Mutating an antibody Fv against a bacterial DUF1273 family protein

The target is a bacterial DUF1273 family protein: MENEKRLHRCCFTGHRLEKLSLSENEVKHLLEKAIDNAIADGYVTFITGMAKGTDIWAAEIVLEKKKRNDALRLICAIPHPDFEKRRGFFEERRYNRILKNADYVTIISDHYYRACYQKRNEWMVDRSSLVIAV

The starting Fv, with heavy chain (HC) and light chain (LC) each numbered sequentially: VH: QVQLVESGGNVVQPGRSLRLSCTASGFTFSSYNMHWVRQAPDKGLEWVAIIKASRGNKFYADSVKGRFTISRDNSKDTLYLQMNSLRAEDTAVYYCAKEMLDPDGGVYFDVWGQGTTVTVSS VL: DIQMTQSPSTLSASVGDRVTITCRASQSVLDLLAWYQQKPGKAPKLLIYKASSLQSGVPSRFSGSGSGTEFTLTISGLQPDDFATYYCQQDLTSITFGQGTKVEIK

Structure prediction before any mutation:
Amino acid sequence: MENEKRLHRCCFTGHRLEKLSLSENEVKHLLEKAIDNAIADGYVTFITGMAKGTDIWAAEIVLEKKKRNDALRLICAIPHPDFEKRRGFFEERRYNRILKNADYVTIISDHYYRACYQKRNEWMVDRSSLVIAV
Amino acid sequence: QVQLVESGGNVVQPGRSLRLSCTASGFTFSSYNMHWVRQAPDKGLEWVAIIKASRGNKFYADSVKGRFTISRDNSKDTLYLQMNSLRAEDTAVYYCAKEMLDPDGGVYFDVWGQGTTVTVSS
Amino acid sequence: DIQMTQSPSTLSASVGDRVTITCRASQSVLDLLAWYQQKPGKAPKLLIYKASSLQSGVPSRFSGSGSGTEFTLTISGLQPDDFATYYCQQDLTSITFGQGTKVEIK
């Protein structure tokens, strides 16, 4: 049951893409193409780590596609409850809108500790059979 | 009725300062995020700044960051914009705008003042 | 910043006409889009928020549609009070407005 469901799940890497000299718009086009390819291959569930940059953009793309495809699901995996702190005004609004519209939100740890980001990433990979990296 | 009234617009030379005020009435001022939006002559609208309902959370457009300061006095139902080091490109009608409450987090301006005119010229 | 481009820049129409104004975003703004009406010497007035939700007190002849990068404002049965300039606005990564569409009497 879980192994069968895992075959239809993918997750995104939380790596910051500012170091790739690509614009937000360029990265979002690559993400959209990757997400479309995954959907065509039978993936219906997408897990985002909610990190600034790629994770947020990927989540928004999935939510937009969900409006026209009821089979799609978005899962947010958050390392600790205060993960949204230090975001700017517009970034905080994007973060909270994604959480409100996600199908499932899980918080990996009750509090911050050094390895909680690693544990969040492990949780995501363990439940996926595809990793989308841009 | 819900009303916003701006004041303090003037004609000033480049490099000078002005302080704009916006007096609110007909709603609980302290509960709403407030904004400044400007419009240069025969041009479109440009967002300038926000101050959140909670004090201390302020954000600015890049074009004014470091020169303009938004503030509020909830005891007087008044919003302020301190404009320092004014430039010719700051010439505009300045509107005070109230952010609509939106449970989905969108920023929409449901009430605007009539504006106050700032002209920066030699 | 996300650029918002409106078309047409100017539109001539008669009372009773069906009028459509288009707003295009340089990247997806989801449904985070508003439409404003502005008459000369007056402040803007909110018409539509969240792409398609009609603001209280706005006549039902106004409607909005679209999502992502392309949005439309439609006025069904243009009235004399509707001759004005219309602006779209997004709030995803800052707040930016379209350059405006002036609707003039033919």
């Amino acid at each position: 049951m879980e192994n069968e469901k895992r075959l239809h799940r993918c997750c995104f890497t939380g790596h910051r893409l500012e170091k790739l000299s690509l614009s937000e718009n360029e990265v979002k086009h690559l993400l959209e193409k990757a997400i479309d390819n995954a959907i065509a291959d039978g993936y219906v569930t997408f897990i985002t780590g909610m990190a600034k940059g790629t994770d947020i953009w990927a989540a928004e793309i999935v939510l937009e596609k969900k409006k026209r495809n009821d089979a799609l699901r978005l899962i947010c995996a958050i390392p600790h409850p205060d993960f949204e702190k230090r975001r700017g005004f517009f970034e905080e609004r994007r973060y909270n809108r994604i959480l409100k519209n996600a199908d499932y939100v899980t918080i990996i740890s009750d509090h911050y500790y050094r390895a909680c980001y690693q544990k969040r990433n492990e949780w995501m990979v363990d439940r996926s059979s595809l990793v989308i990296a841009v | 009725q819900v009303q916003l009234v701006e004041s303090g617009g003037n004609v000033v030379q480049p490099g000078r300062s002005l302080r704009l005020s916006c007096t609110a009435s007909g709603f609980t001022f302290s509960s709403y995020n407030m904004h400044w939006v400007r419009q240069a002559p025969d041009k479109g609208l440009e967002w300038v700044a926000i101050i959140k309902a909670s004090r201390g959370n302020k954000f600015y457009a890049d074009s004014v960051k470091g020169r303009f300061t938004i503030s509020r006095d909830n005891s007087k139902d008044t919003l302020y914009l301190q404009m320092n080091s004014l430039r010719a490109e700051d010439t505009a009608v300045y509107y005070c705008a109230k952010e609509m409450l939106d449970p989905d987090g969108g920023v929409y301006f449901d009430v605007w003042g009539q504006g106050t005119t700032v002209t920066v010229s030699s | 910043d996300i650029q918002m481009t409106q078309s047409p820049s100017t539109l001539s129409a008669s009372v009773g006409d069906r009028v459509t104004i288009t707003c295009r975003a340089s990247q997806s703004v989801l449904d985070l889009l508003a439409w404003y009406q502005q008459k000369p010497g007056k402040a803007p007035k909110l018409l539509i928020y969240k792409a398609s939700s009609l603001q209280s007190g706005v006549p039902s002849r106004f409607s909005g549609s679209g999502s992502g990068t392309e949005f439309t404002l439609t006025i069904s049965g243009l009235q004399p009070d509707d001759f004005a300039t219309y602006y779209c606005q997004q709030d995803l990564t800052s707040i930016t407005f379209g350059q405006g569409t002036k609707v003039e009497i033919k």

All structures and binding effects here are model predictions, and experiments might show something different.

What consequence does LC L92->Q have for binding to the target?

Result: Predicted binding becomes weaker. In the starting design, this CDR-L3 leucine rests against target R94, an arginine whose long hydrocarbon stem can support a nonpolar neighbor. The glutamine variant cannot be placed reliably on the target, so its contacts offer no explanation. The starting sequence remains the working design.

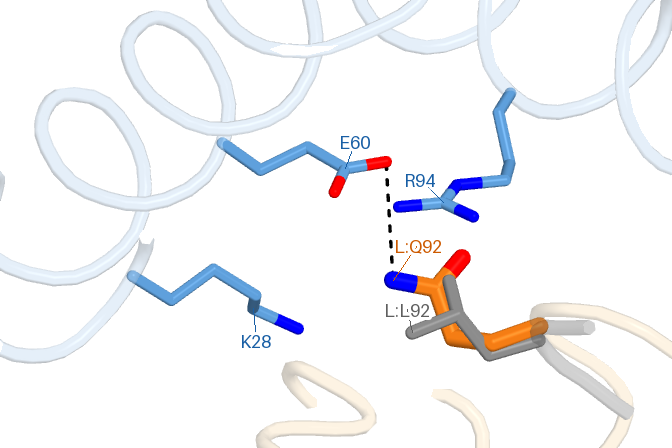
LC L92->Q near target K28, E60 and R94, with the old side chain in gray, the new one in orange and target residues in blue. In every panel, a dashed line is a polar contact in that particular model; the description keeps to bonds found in a majority of the models.

If the binder carried HC K52->D and LC L30->Y, would its binding get stronger?

Result: Yes, it is predicted to get stronger. In CDR-L1, leucine touches target E60, while tyrosine lies against both E60 and E64 and hydrogen bonds to E60. In CDR-H2, aspartate gives up the lysine's contact with target F89 and its salt bridge to E92. LC D31 also loses its salt bridge to target R97. The tyrosine plausibly outweighs these losses, though the variant does not separate the mutations. Both enter the working design.

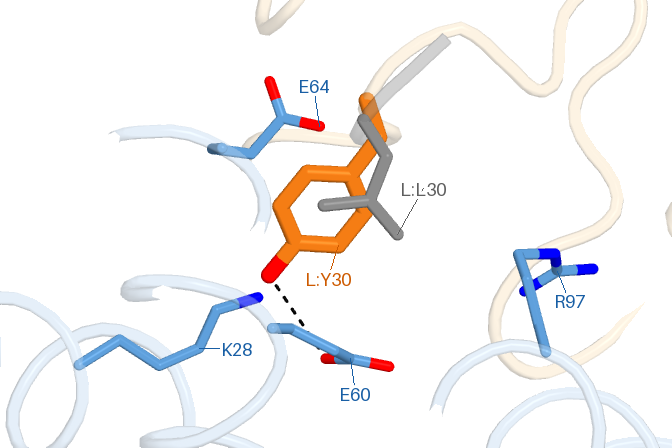
LC L30->Y with target K28, E60, E64 and R97.

Would the HC G105->L variant hurt the binder's grip on the target?

Result: No, it improves the modelled grip. This CDR-H3 glycine offers only a backbone hydrogen bond to target R93. Leucine keeps that bond, adds another to R97, and settles against R93, N96 and R97. Although HC V107 loses contact with target R93, covering more of this helix with a nonpolar side chain seems a good trade. The mutation is carried forward.

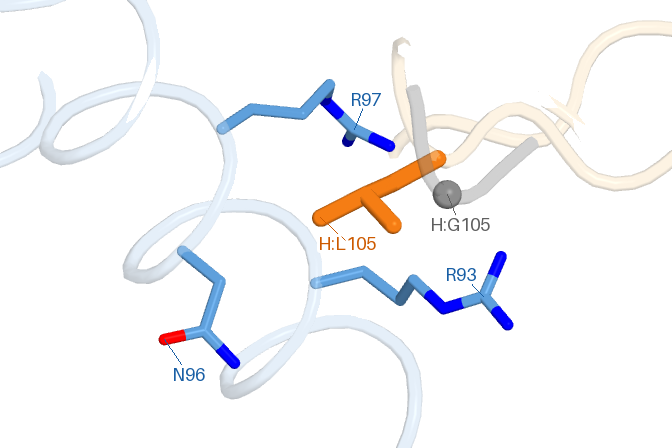
HC G105->L beside target R93, N96 and R97.

What happens to affinity when LC T93->L and LC S94->Y are introduced?

Result: Predicted affinity falls. The original CDR-L3 residues only graze the target, threonine at E24, F90 and R94 and serine at F90. The new tyrosine leans on F90, while the leucine finds no lasting partner. These contacts do not explain the decline, and neither mutation can be blamed alone. Both are dropped.

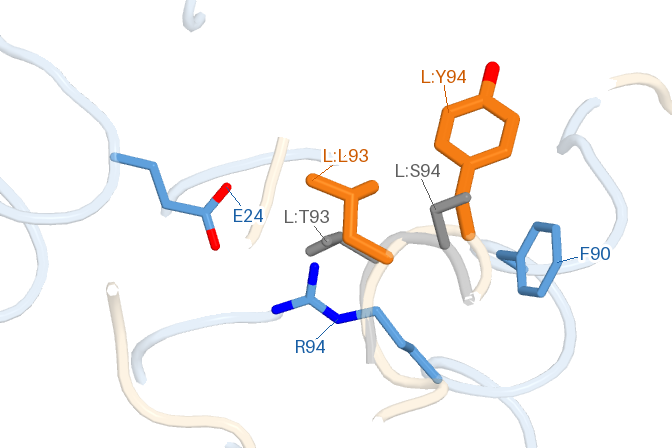
LC T93->L and LC S94->Y with target E24, F90 and R94.

Can you explain what HC D104->R does to binding?

Result: It impairs predicted binding. The CDR-H3 aspartate forms a salt bridge with target K100, whereas arginine only brushes R97 and K100. Next door, HC L105 loses its backbone bond to target R93 and its packing on N96 and R97, although HC V107 regains R93. A positive charge facing this basic patch probably unsettles the loop. The working design keeps aspartate.

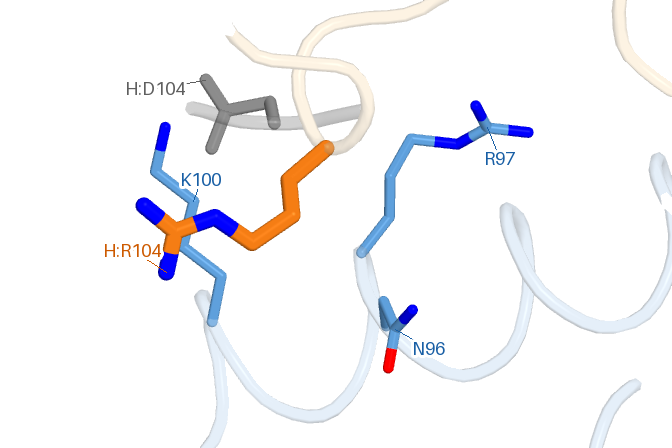
HC D104->R near target N96, R97 and K100, with the old binder laid onto the new pose.

Might LC Y30->I make this a weaker binder?

Result: Yes, a weaker binder is predicted. Isoleucine still touches target E60, but the tyrosine's hydrogen bond to E60 and its contact with E64 are gone. This acidic stretch of helix appears to prefer a side chain with longer reach and a hydrogen bond donor at its tip. Tyrosine stays.

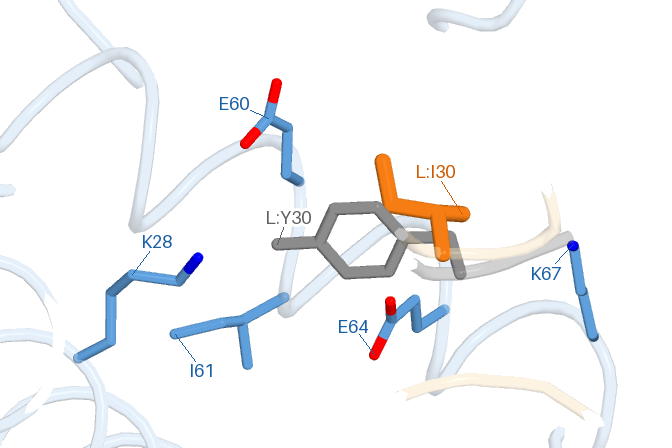
LC Y30->I among target K28, E60, I61, E64 and K67.

What consequence does LC L92->V have for binding?

Result: Computed binding becomes much weaker. Valine contacts target R94 as leucine does, and the variant even gains a salt bridge from LC D91 to target R97 and a contact from HC V107 to target R93. The contacts do not account for so large a loss. One possibility is that a shorter side chain, branched close to the backbone, fits this site poorly. Leucine is retained.

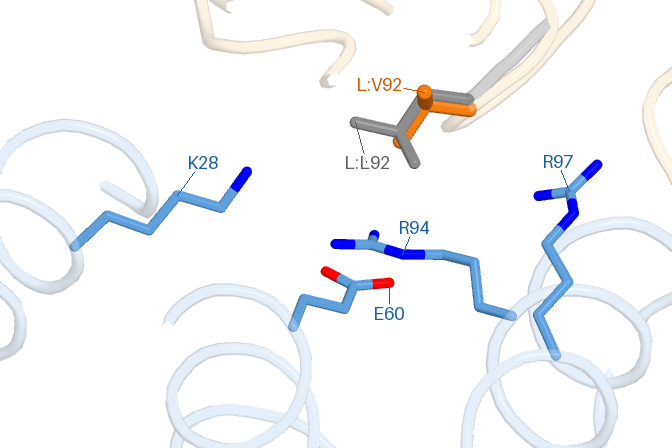
LC L92->V with target K28, E60, R94 and R97.

If the binder carried LC L92->D, would it bind more strongly?

Result: No, it is expected to weaken greatly instead. Aspartate might seem a natural partner for target R94, but it removes the leucine's nonpolar surface, and no trustworthy bound arrangement emerges. Together with the glutamine result, this suggests that the site values packing over polar pairing. The working design is unchanged.

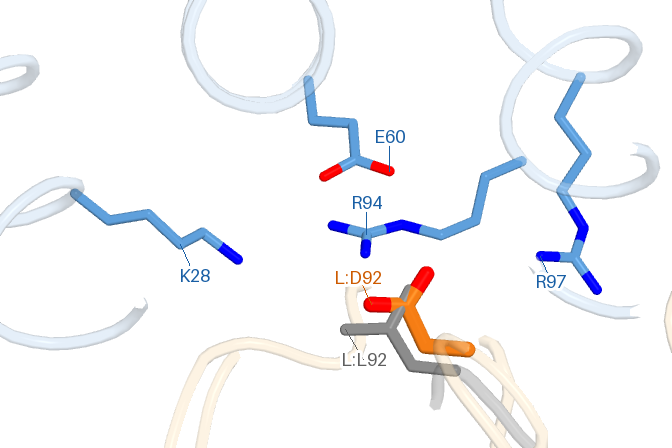
LC L92->D near target K28, E60, R94 and R97.

Would the LC I95->Y variant hurt the binder's grip?

Result: Yes, it sharply weakens predicted binding. This CDR-L3 isoleucine sits against target F90, which also touches HC W47. With tyrosine, the binder's position is too uncertain for new contacts to be read. A large ring may crowd the place where the two antibody chains meet F90, but that is an inference. Isoleucine stays.

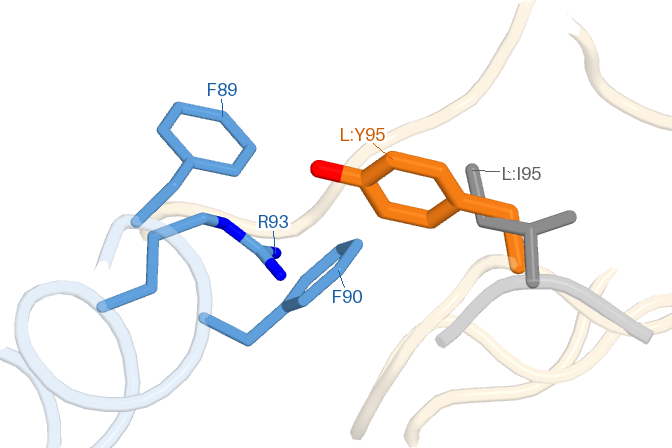
LC I95->Y beside target F89, F90 and R93.

What happens to affinity when LC Q27->M is introduced?

Result: Predicted affinity rises. The CDR-L1 glutamine touches target N25 and hydrogen bonds to K28. Methionine gives up that bond and lies along both E24 and N25, while LC D31 loses its salt bridge to target K67. A flexible nonpolar chain may gain more by covering this helix surface than those polar links provide in competition with water. The mutation joins the working design.

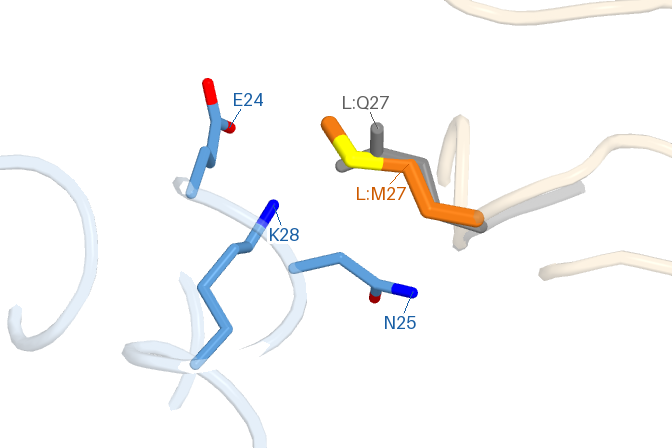
LC Q27->M with target E24, N25 and K28.

Can you explain what HC F59->I and HC D104->Q together do to binding?

Result: They leave predicted binding about the same. In CDR-H2, isoleucine keeps the phenylalanine's contact with target F89 but misses G88. In CDR-H3, glutamine exchanges the salt bridge to target K100 for a hydrogen bond to N101 and a backbone bond to R97. HC L105 shifts some packing from target R97 to K100, HC V107 reaches target R93, and LC D31 recovers its bridge to target K67. Gains and losses may cancel, and neither mutation is adopted.

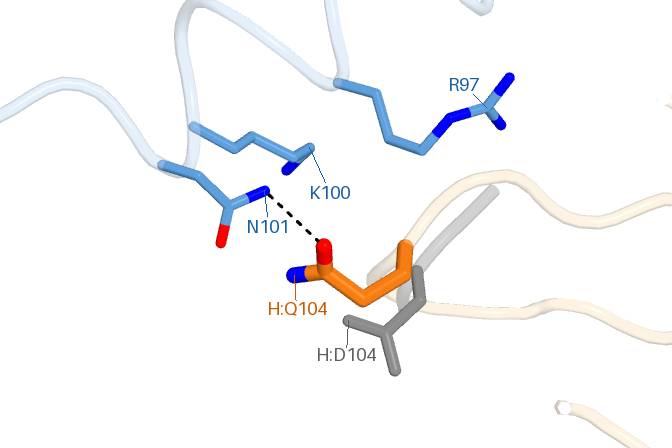
HC D104->Q near target R97, K100 and N101.

Might HC F59->I combined with LC I95->W make this a weaker binder?

Result: Yes, a far weaker one in the prediction. HC I59 again holds target F89 without G88. Tryptophan touches both F89 and F90, where LC I95 touches only F90. New contacts also form from LC S28, D31 and S94 to target K28, K67 and F90, respectively. However, HC W47 loses target F90, and HC L105 loses both its bond and its packing with target R93. Since HC F59->I is tolerated in the previous pair, the bulky tryptophan is the likelier cause, though it is not tested alone. Neither is kept.

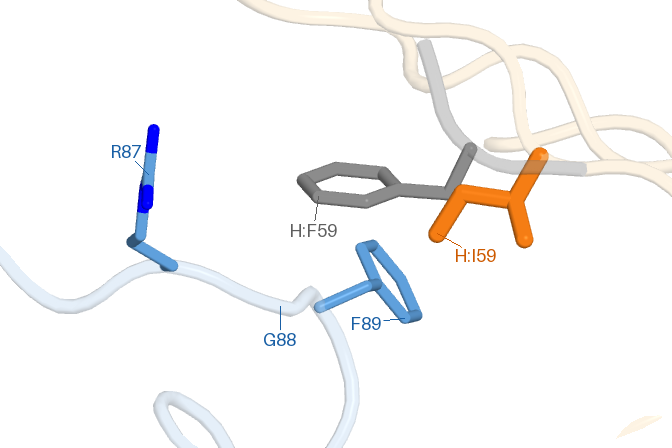
HC F59->I beside target R87, G88 and F89.

What consequence does LC L92->D have now that the working design carries LC M27?

Result: Predicted binding again becomes much weaker. Replacing the leucine that rests on target R94 once more leaves the complex without a dependable structure. The methionine in CDR-L1 evidently does not compensate, and LC L92 remains.

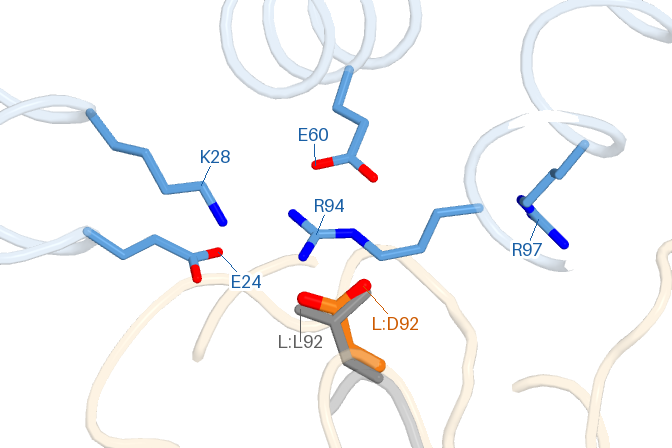
LC L92->D with target E24, K28, E60, R94 and R97.

If the binder carried LC L32->V, would its binding get stronger?

Result: No, modelled binding weakens by a large margin. Both leucine and valine at this CDR-L1 position contact target R97, and the only contact lost is between HC L105 and target R93. That hardly explains the size of the effect. The shorter valine may support R97 less well and so disturb the neighboring fit of CDR-H3. The working design keeps leucine.

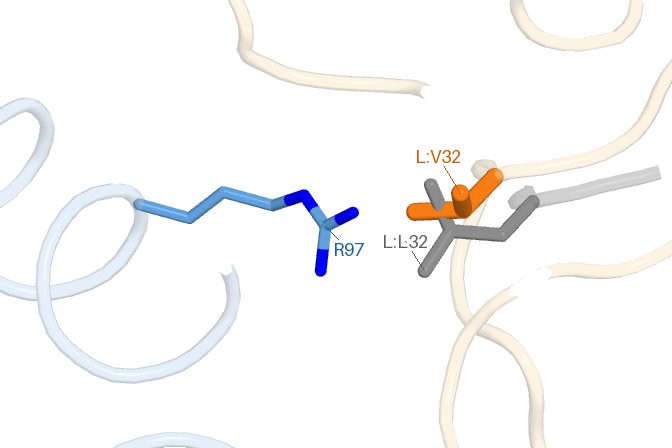
LC L32->V next to target R97.

Would the LC I95->D variant hurt the binder's hold on the target?

Result: Yes, it is predicted to weaken binding. Aspartate loses the isoleucine's packing on target F90 and finds no stable replacement, as might be expected of a small charged group facing a phenyl ring. The heavy chain's contacts also shift: H35, L105 and V107 pick up target F89, K100 and R93, respectively, while HC D104 loses its salt bridge to target K100 and HC L105 its packing on target R93. The mutation is set aside.

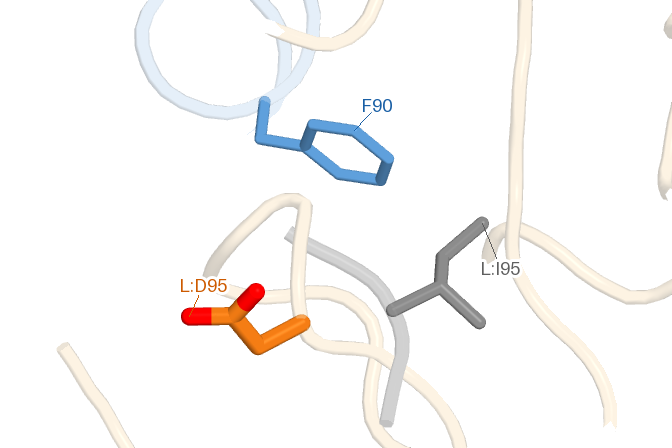
LC I95->D next to target F90.

What happens to affinity when LC L32->D is introduced?

Result: Computed affinity falls. Aspartate replaces the leucine's packing on target R97 with a salt bridge, and LC D31 regains its bridge to target K67. These charge pairs apparently do not repay the lost nonpolar contact and the cost of stripping water from a carboxylate. They may, however, explain why the loss is milder than with valine. Leucine stays.

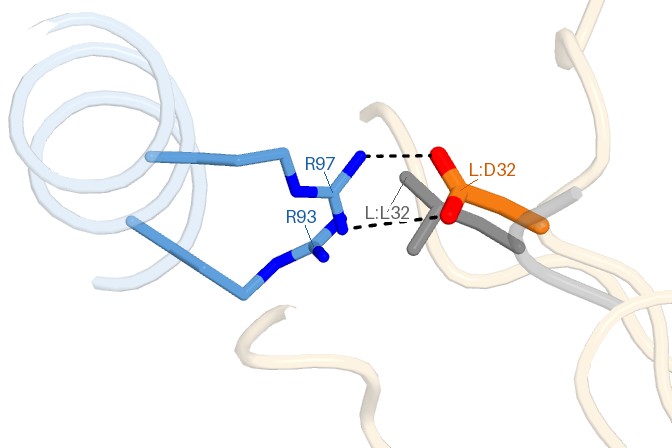
LC L32->D with target R93 and R97.

Can you explain what HC L105->P and LC L92->I together do to binding?

Result: They severely impair predicted binding. Proline still lies against target R93, N96 and R97, but the backbone hydrogen bonds to R93 and R97 disappear, perhaps because its ring constrains the loop and removes the backbone NH. Isoleucine keeps the contact with target R94. As in the LC L92->V variant, HC V107 gains target R93 and LC D91 bridges to target R97. Isoleucine branches near the backbone just as valine does, so either mutation, or both, could be responsible. Neither is carried forward.

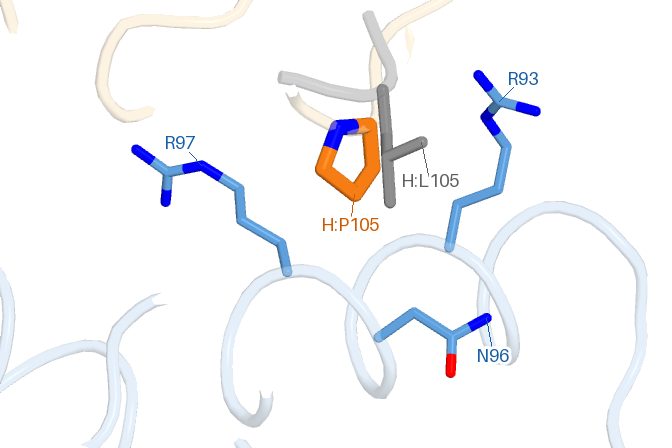
HC L105->P beside target R93, N96 and R97.

The best design overall carries HC K52->D, HC G105->L, LC Q27->M and LC L30->Y. It is predicted to bind far better than the starting design, and its interface is modelled with confidence.

Its sequence is: VH: QVQLVESGGNVVQPGRSLRLSCTASGFTFSSYNMHWVRQAPDKGLEWVAIIDASRGNKFYADSVKGRFTISRDNSKDTLYLQMNSLRAEDTAVYYCAKEMLDPDLGVYFDVWGQGTTVTVSS VL: DIQMTQSPSTLSASVGDRVTITCRASMSVYDLLAWYQQKPGKAPKLLIYKASSLQSGVPSRFSGSGSGTEFTLTISGLQPDDFATYYCQQDLTSITFGQGTKVEIK

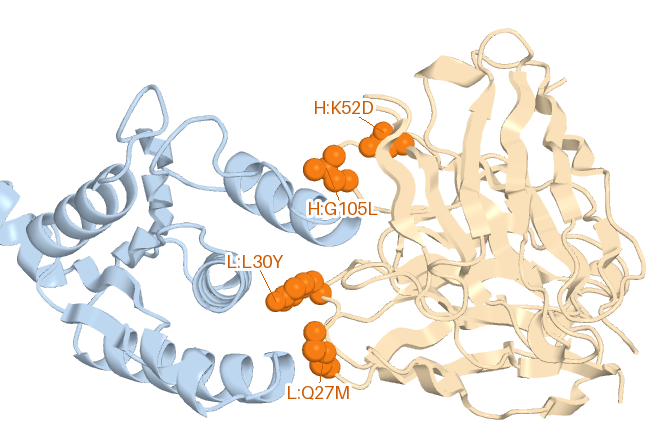
The whole final complex, with the target in pale blue, the binder in pale orange and side chains that differ from the start as orange spheres.

Against this target, the predictions favor leucines laid along the arginines of one helix: HC L105 on target R93 and R97 as well as N96, LC L92 on target R94, and LC L32 on target R97. CDR-H3 complements this packing with backbone hydrogen bonds and with salt bridges from HC E99 to target R93 and from HC D104 to target K100. Neutral glutamine at HC 104 is tolerated alongside HC F59->I.

Target F89 and F90 are met by the nonpolar side chains of HC W47, I50, F59 and V107 and by LC I95, where a medium-sized aliphatic residue does best. In CDR-L1, the predictions favor tyrosine at LC 30, which covers target E60 and E64 and hydrogen bonds to K28 and E60, and methionine at LC 27 against target E24 and N25. HC D52 makes no lasting contact, and its own contribution is unknown.

The predictions argue against polar residues or valine at LC 92, valine or aspartate at LC 32, large rings or aspartate at LC 95, isoleucine at LC 30 and arginine at HC 104, with proline at HC 105 also suspect. Above all, they favor well-fitted nonpolar packing and intact backbone bonds over an extra salt bridge gained at their expense.